The binder covers a largely helical face of bacteriohemerythrin from Rhodocyclales, where hydrophobic side chains lie among charged and polar ones. It is a 65-residue minibinder with two helices. Every structure and effect described here comes from a prediction model, with no binding measured.

Target sequence: MSTDLFHWTDEFSIGLQEIDEQHKELVELLNQLHVAIKEHHGSTTSRQILDKLADYTRTHFAVEESLMRVSNYPEFATHKQNHEDLIAQVQALQDKLDSGQATITFELLHFLKVWLTRHINEADKRFGAYFVEAGGASKWSDHVEQAMKKRKWWWKFW

Starting binder: DDENDEDDEERKRILEKILEDIEKEYRIAREMLRRSKDPEERKILQMIMRKLIKAIIIVVKLIFQ

Predicted complex (target, then binder):
Amino acid sequence: MSTDLFHWTDEFSIGLQEIDEQHKELVELLNQLHVAIKEHHGSTTSRQILDKLADYTRTHFAVEESLMRVSNYPEFATHKQNHEDLIAQVQALQDKLDSGQATITFELLHFLKVWLTRHINEADKRFGAYFVEAGGASKWSDHVEQAMKKRKWWWKFW
Amino acid sequence: DDENDEDDEERKRILEKILEDIEKEYRIAREMLRRSKDPEERKILQMIMRKLIKAIIIVVKLIFQ
Repeated sequence: MSTDLFHWTDEFSIGLQEIDEQHKELVELLNQLHVAIKEHHGSTTSRQILDKLADYTRTHFAVEESLMRVSNYPEFATHKQNHEDLIAQVQALQDKLDSGQATITFELLHFLKVWLTRHINEADKRFGAYFVEAGGASKWSDHVEQAMKKRKWWWKFW
Repeated sequence: DDENDEDDEERKRILEKILEDIEKEYRIAREMLRRSKDPEERKILQMIMRKLIKAIIIVVKLIFQ
């Protein structure tokens, strides 16, 4: 409702459950920051949530980039540049917060929401479709599981 | 303190080497899948690749922990 800046729906799914779960966590952190600002929890609380969001974003981008690298995703360089651009903007904001030259605002929250929404629906969905087509996902059957049990010496960490 | 920072950097180096190994195994499985025409082998390779994706995600999260 009015307290949620961003409501995650299945329309945001990119076809990769593990990445969808990370997107949901990013949405949750954005909503926590929104509540902290709206309910006047104070600048220390809002800054802690922003820092947690920035740290999780770095982790999330690293996961995506690893999957792009291993699948030879053709748009990897452009996608990684988009990640680096956001990280640089967030770092610049954090630097200004440290020097007292900025504050955490609803305009910041709106920027982050728009950026994340566009990135997921445009760039991440293209990657998700590519990754599935490159053999990253298939339906798993009981027969495959039995065959893997008989062949476990090839993949000892399973 | 300084000792904890050095231990953390060594931990990250170990995890990055593990990540490289998992990524290599994924690429090998992907190439095997691309060349395979046996439906059962293809299903096994896809399952292996799914588990390797989960391993990649776990290791990346540990690096950033």

Each design is compared with the template, the best binder so far, which at first is the starting sequence. Swapped residues always belong to the binder, and the residues they touch belong to the target.

## Design 1

Q: R27 in helix 1 hydrogen-bonds to the R69 backbone and rests on V70, while V60 in helix 2 meets A62 and V63. How does R27->Q/V60->A fare?

A: The calculation strongly disfavors it and cannot place the binder with confidence. Both side chains shrink, which may leave gaps, but either could be responsible. The template stays.

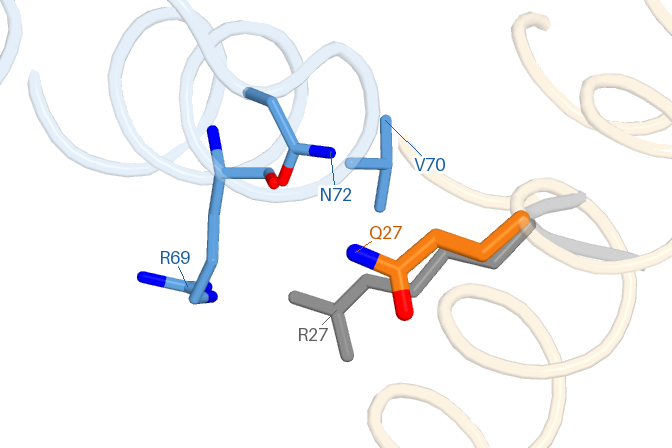
R27->Q is laid onto the earlier pose near target R69, V70 and N72, with the old side chain gray, the new one orange and target residues blue. In every panel, a dashed line is a polar contact in that particular model; the text goes by what most predictions agree on, which may be fewer bonds.

## Design 2

Q: E23 in helix 1 hydrogen-bonds to S66, forms a salt bridge with R69 and touches V70. What does E23->Y do?

A: Predicted binding is about the same, and the swap is not kept. In a shifted pose, Y23 still hydrogen-bonds to S66 and lies against it and V70. The ring's packing may make up for the lost salt bridge.

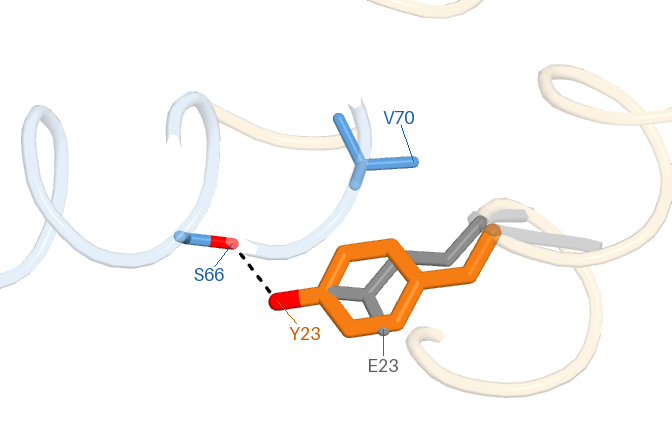
E23->Y appears beside target S66 and V70, with the old binder laid onto the new pose.

## Design 3

Q: R30 in helix 1 lies against S71 and hydrogen-bonds to its backbone. What follows from R30->L?

A: The modelled interaction gets much stronger, and this becomes the template. L30 gives up S71 and touches G135. A compact hydrophobic group may suit this spot better than a long, charged one that is costly to shield from water.

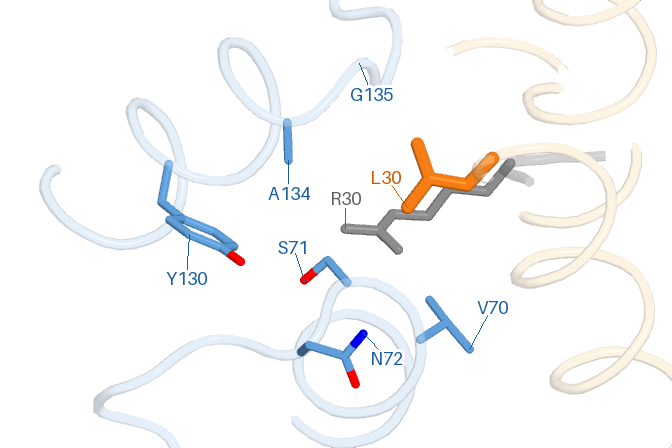
R30->L is shown with target residues including S71, Y130, A134 and G135.

## Design 4

Q: In this template, I48 makes no lasting target contact, and V60 rests on A62 and V63. Both are in helix 2. Where does I48->L/V60->I land?

A: It scores above the template, and both swaps carry forward. L48 also lacks a lasting contact, while I60 keeps both partners. The pose shifts, taking binder L30 off G135. Isoleucine's extra carbon may fill the hydrophobic patch better, though neither swap can be credited alone.

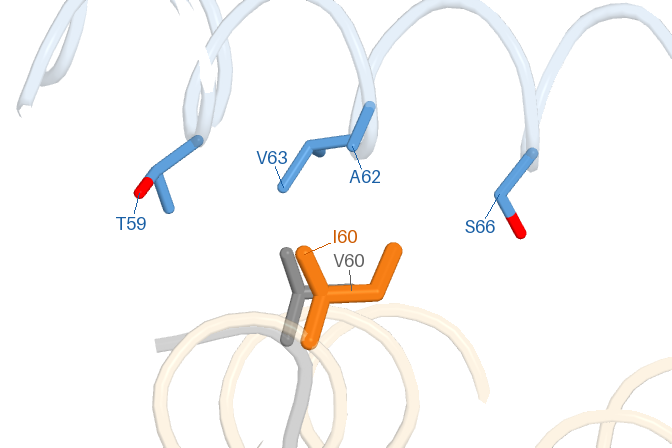
V60->I is shown with target T59, A62, V63 and S66.

## Design 5

Q: E23 still engages S66, R69 and V70. What is the effect of E23->S?

A: Predicted binding is weaker, so E23 stays. The pose moves, and S23 only grazes S66 and V70. Since tyrosine was tolerated earlier, reach probably matters more here than charge.

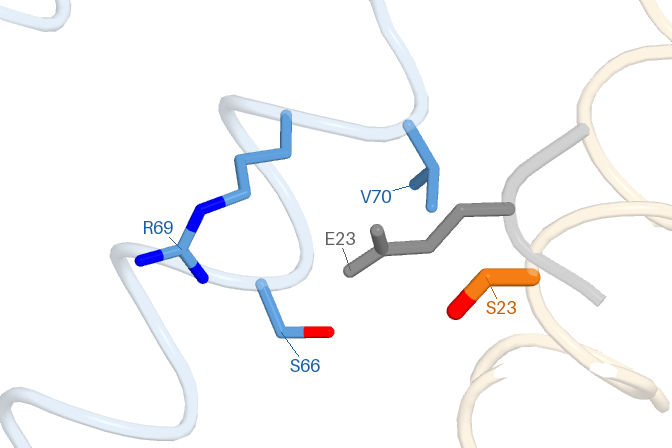
E23->S is shown with target S66, R69 and V70.

## Design 6

Q: On helix 2, I44 sits against M148 and K54 just brushes E18. How does I44->T/K54->R compare?

A: It scores level with the template, which stands. T44 keeps the M148 contact, and R54 forms a salt bridge with E18. That charge pair may add little, or a more polar residue against methionine may offset it.

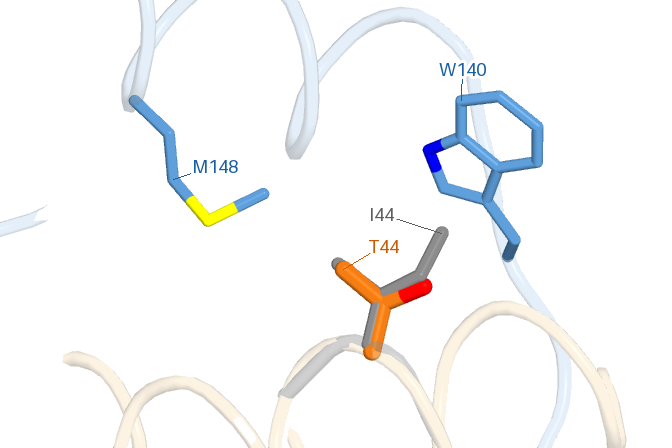
I44->T appears near target W140 and M148, with the old binder laid onto the new pose.

## Design 7

Q: E23 binds to R69 and S66 through polar contacts and touches V70. R50 in helix 2 forms a salt bridge with E18 and lies on W140. What comes of E23->V/R50->I?

A: The design scores far below the template and is dropped. No reliable pose emerges. Neither new side chain can form a salt bridge or hydrogen bond, a plausible cause, but their separate effects are unknown.

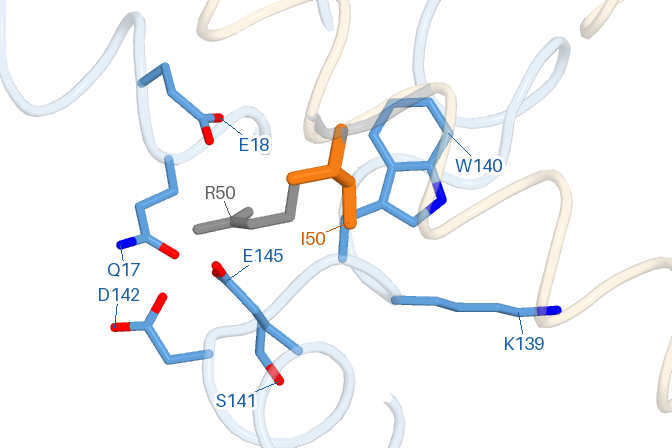
R50->I is laid onto the earlier pose among target residues including Q17, E18, W140 and E145.

## Design 8

Q: F64, at the end of helix 2, covers R58, T59 and A62. What happens with F64->I?

A: The modelled interaction gets weaker, so F64 remains. Of those three partners, I64 keeps only T59. A broad, flat ring seems to span this surface better than a branched chain.

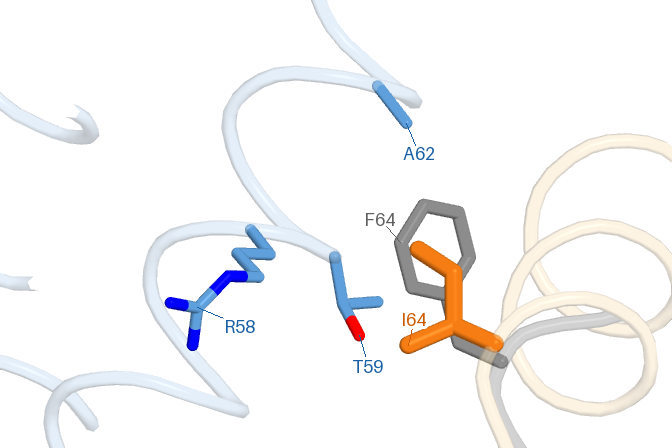
F64->I is shown with target R58, T59 and A62.

## Design 9

Q: L19 in helix 1 lightly touches S66 and R69, and F64 spans R58, T59 and A62. How is L19->G/F64->K judged?

A: Predicted binding is much weaker, and neither swap is kept. The binder shifts, G19 has no persistent contact, and K64 reaches only T59. Losing the ring probably contributes, and glycine may also loosen the helix.

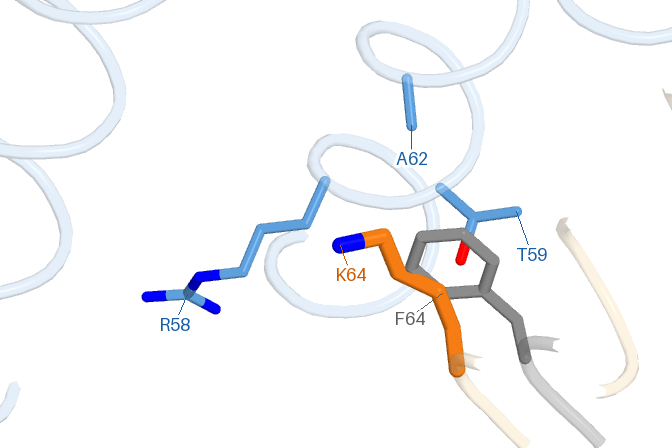
F64->K is shown with target R58, T59 and A62.

## Design 10

Q: I53, midway along helix 2, nestles against E18, L67 and F131. What does I53->T bring?

A: This swap is disfavored by the calculation and set aside. In an altered pose, T53 retains only L67. Threonine is smaller and more polar, so it likely fills this mostly hydrophobic site less well.

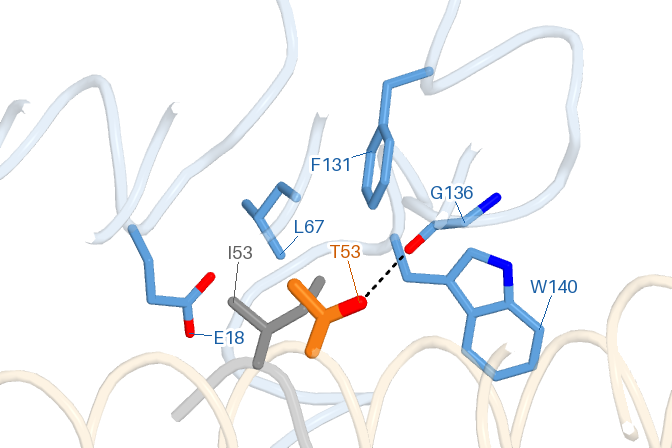
I53->T is shown with target residues including E18, L67 and F131.

## Design 11

Q: In the current template, R27 leans on V70. How does R27->Y perform?

A: It scores below the template, so R27 stays. Y27 hardly reaches V70, the pose changes, and binder F64 loses T59. Arginine's long, flexible chain may settle against the valine more easily than a rigid ring.

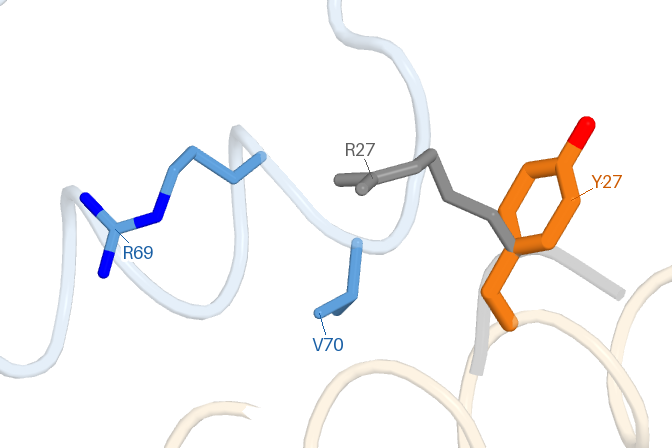
R27->Y is shown with target R69 and V70.

## Design 12

Q: K61 in helix 2 skims T59, while F64 lies across R58, T59 and A62. What is the result of K61->E/F64->H?

A: The modelled interaction is essentially unchanged, as is the template. With the pose shifted, E61 still skims T59, and H64 rests on R58 and T59 while hydrogen-bonding to the latter. This fits a preference for a flat ring at 64, although histidine is not tested alone.

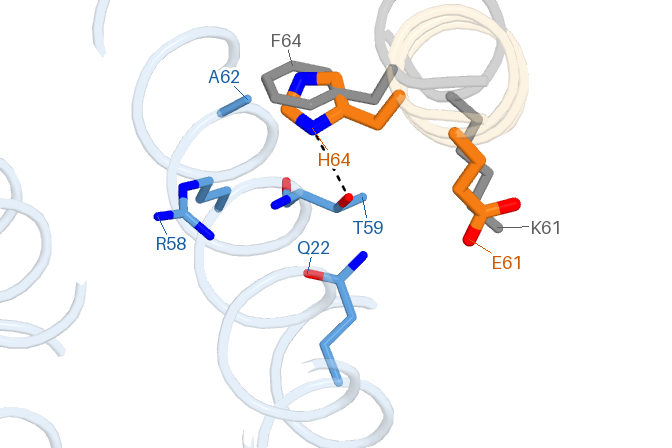
K61->E/F64->H is shown with target Q22, R58, T59 and A62.

## Design 13

Q: K61 has only that light contact with T59. What about K61->Y?

A: The calculation shows no clear preference, and K61 stays. Y61 hydrogen-bonds to Q22 and Y56 and lies against Y56 and T59. Binder Q46 also gains hydrogen bonds to the backbone of target G135 and G136. The contacts do not explain why these additions bring no gain.

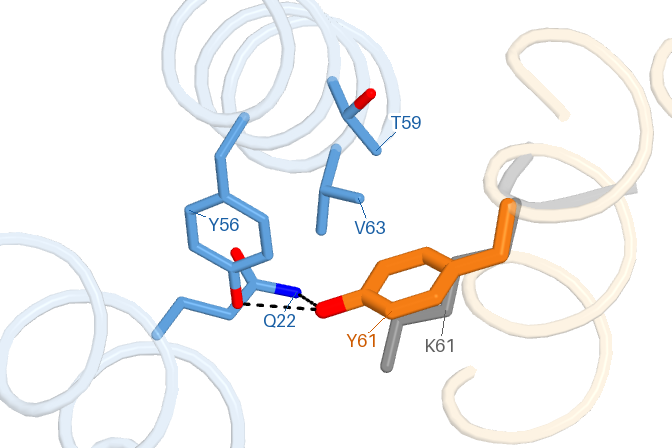
K61->Y is shown with target Q22, Y56, T59 and V63.

## Design 14

Q: M49 in helix 2 makes only glancing contact with G135. Where does M49->R lead?

A: The modelled interaction gets far weaker, and the swap is discarded. R49 grazes L16 and F131. As the pose shifts, helix 1 gains contacts with target R151 and M148, but binder I53 loses L67 and F64 loses T59. A charge beside hydrophobic residues may push helix 2 out of place.

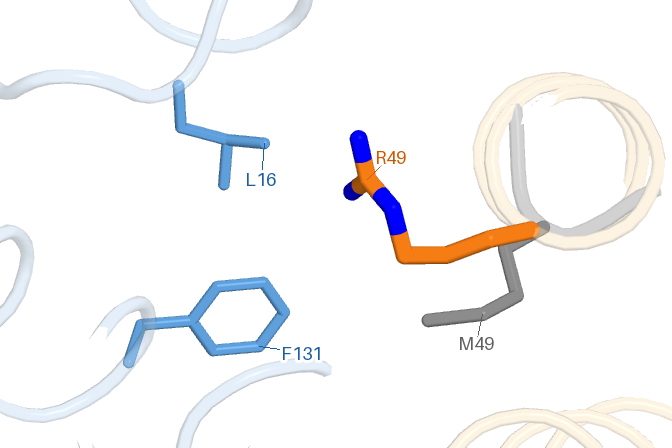
M49->R appears near target L16 and F131, with the old binder laid onto the new pose.

## Design 15

Q: R34 in helix 1 brushes S71, Y130 and A134, and I57 in helix 2 presses on E18 and V63. How does R34->K/I57->K do?

A: Predicted binding is weaker, leaving the template in place. In the shifted pose, K34 touches G135. K57 contacts E18, Q22 and V63, hydrogen-bonds to the E18 backbone and forms a salt bridge with E21. These polar contacts may not repay the cost of putting a charge near V63, but the two swaps cannot be separated.

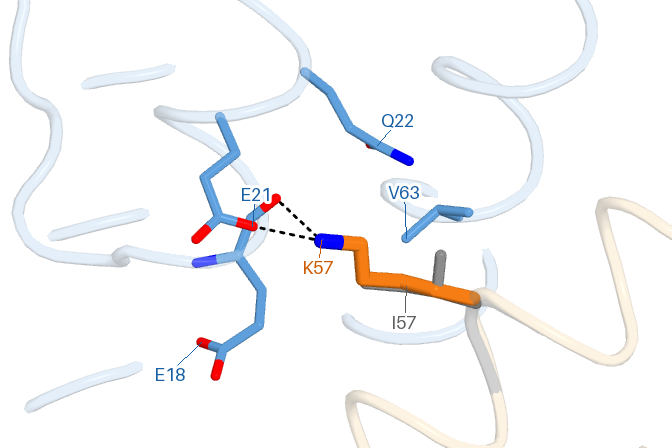
I57->K appears with target E18, E21, Q22 and V63, with the old binder laid onto the new pose.

## Design 16

Q: I60 sits on A62 and V63. What does the model make of I60->K?

A: It scores far below the template, with no trustworthy pose, so I60 stays. This small nonpolar patch accepts valine or isoleucine, and probably cannot accommodate a long, charged side chain.

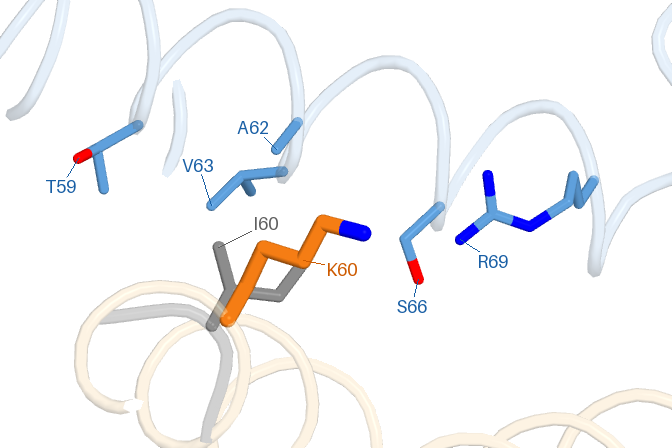
I60->K is laid onto the earlier pose near target T59, A62, V63, S66 and R69.

## Design 17

Q: E40, early in helix 2, has no consistent contact with the target. What is the outcome of E40->Q?

A: Predicted binding holds steady, and the swap is not adopted. Q40 only brushes H143, so the position is probably too peripheral for its charge to matter much.

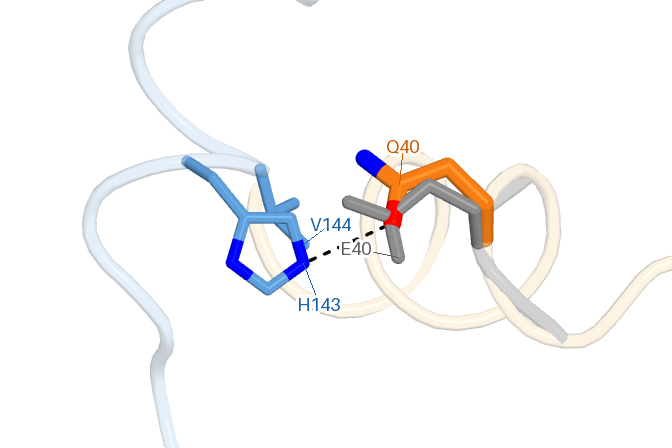
E40->Q appears near target H143 and V144, with the old binder laid onto the new pose.

## What the target wants

The best binder is design 4, carrying R30->L/I48->L/V60->I. It is strongly favored by the calculation over the start, and its interface is predicted with confidence.

Final binder: DDENDEDDEERKRILEKILEDIEKEYRIALEMLRRSKDPEERKILQMLMRKLIKAIIIVIKLIFQ

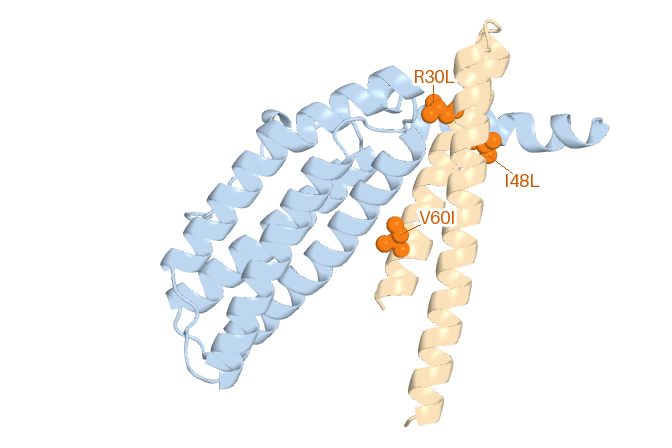
The final complex shows the target in pale blue, the binder in pale orange and the side chains that differ from the start as orange spheres.

The predictions favor a hydrophobic stripe along binder helix 2: I53 against target L67 and F131, I57 against V63, and I60 against A62 and V63. Binder position 64 appears to need a flat ring over target R58 and T59. Earlier in that helix, R50 pairs with target E18 and lies on W140, and M47 rests on V144, E145 and M148, though neither is tested alone.

On binder helix 1, the model prefers a side chain at 23 long enough to reach target S66 and V70, and arginine over tyrosine at 27. Y26, never swapped, covers target V70 and F131. Leucine is much preferred to arginine at binder position 30, although it has no lasting target contact in the final pose.

The predictions argue against a positive charge at binder positions 49 and 60, and less certainly at 57 and 64. They also disfavor small polar residues at 23 and 53. Extra hydrogen bonds or salt bridges, as at binder positions 54 and 61, do not guarantee stronger predicted binding.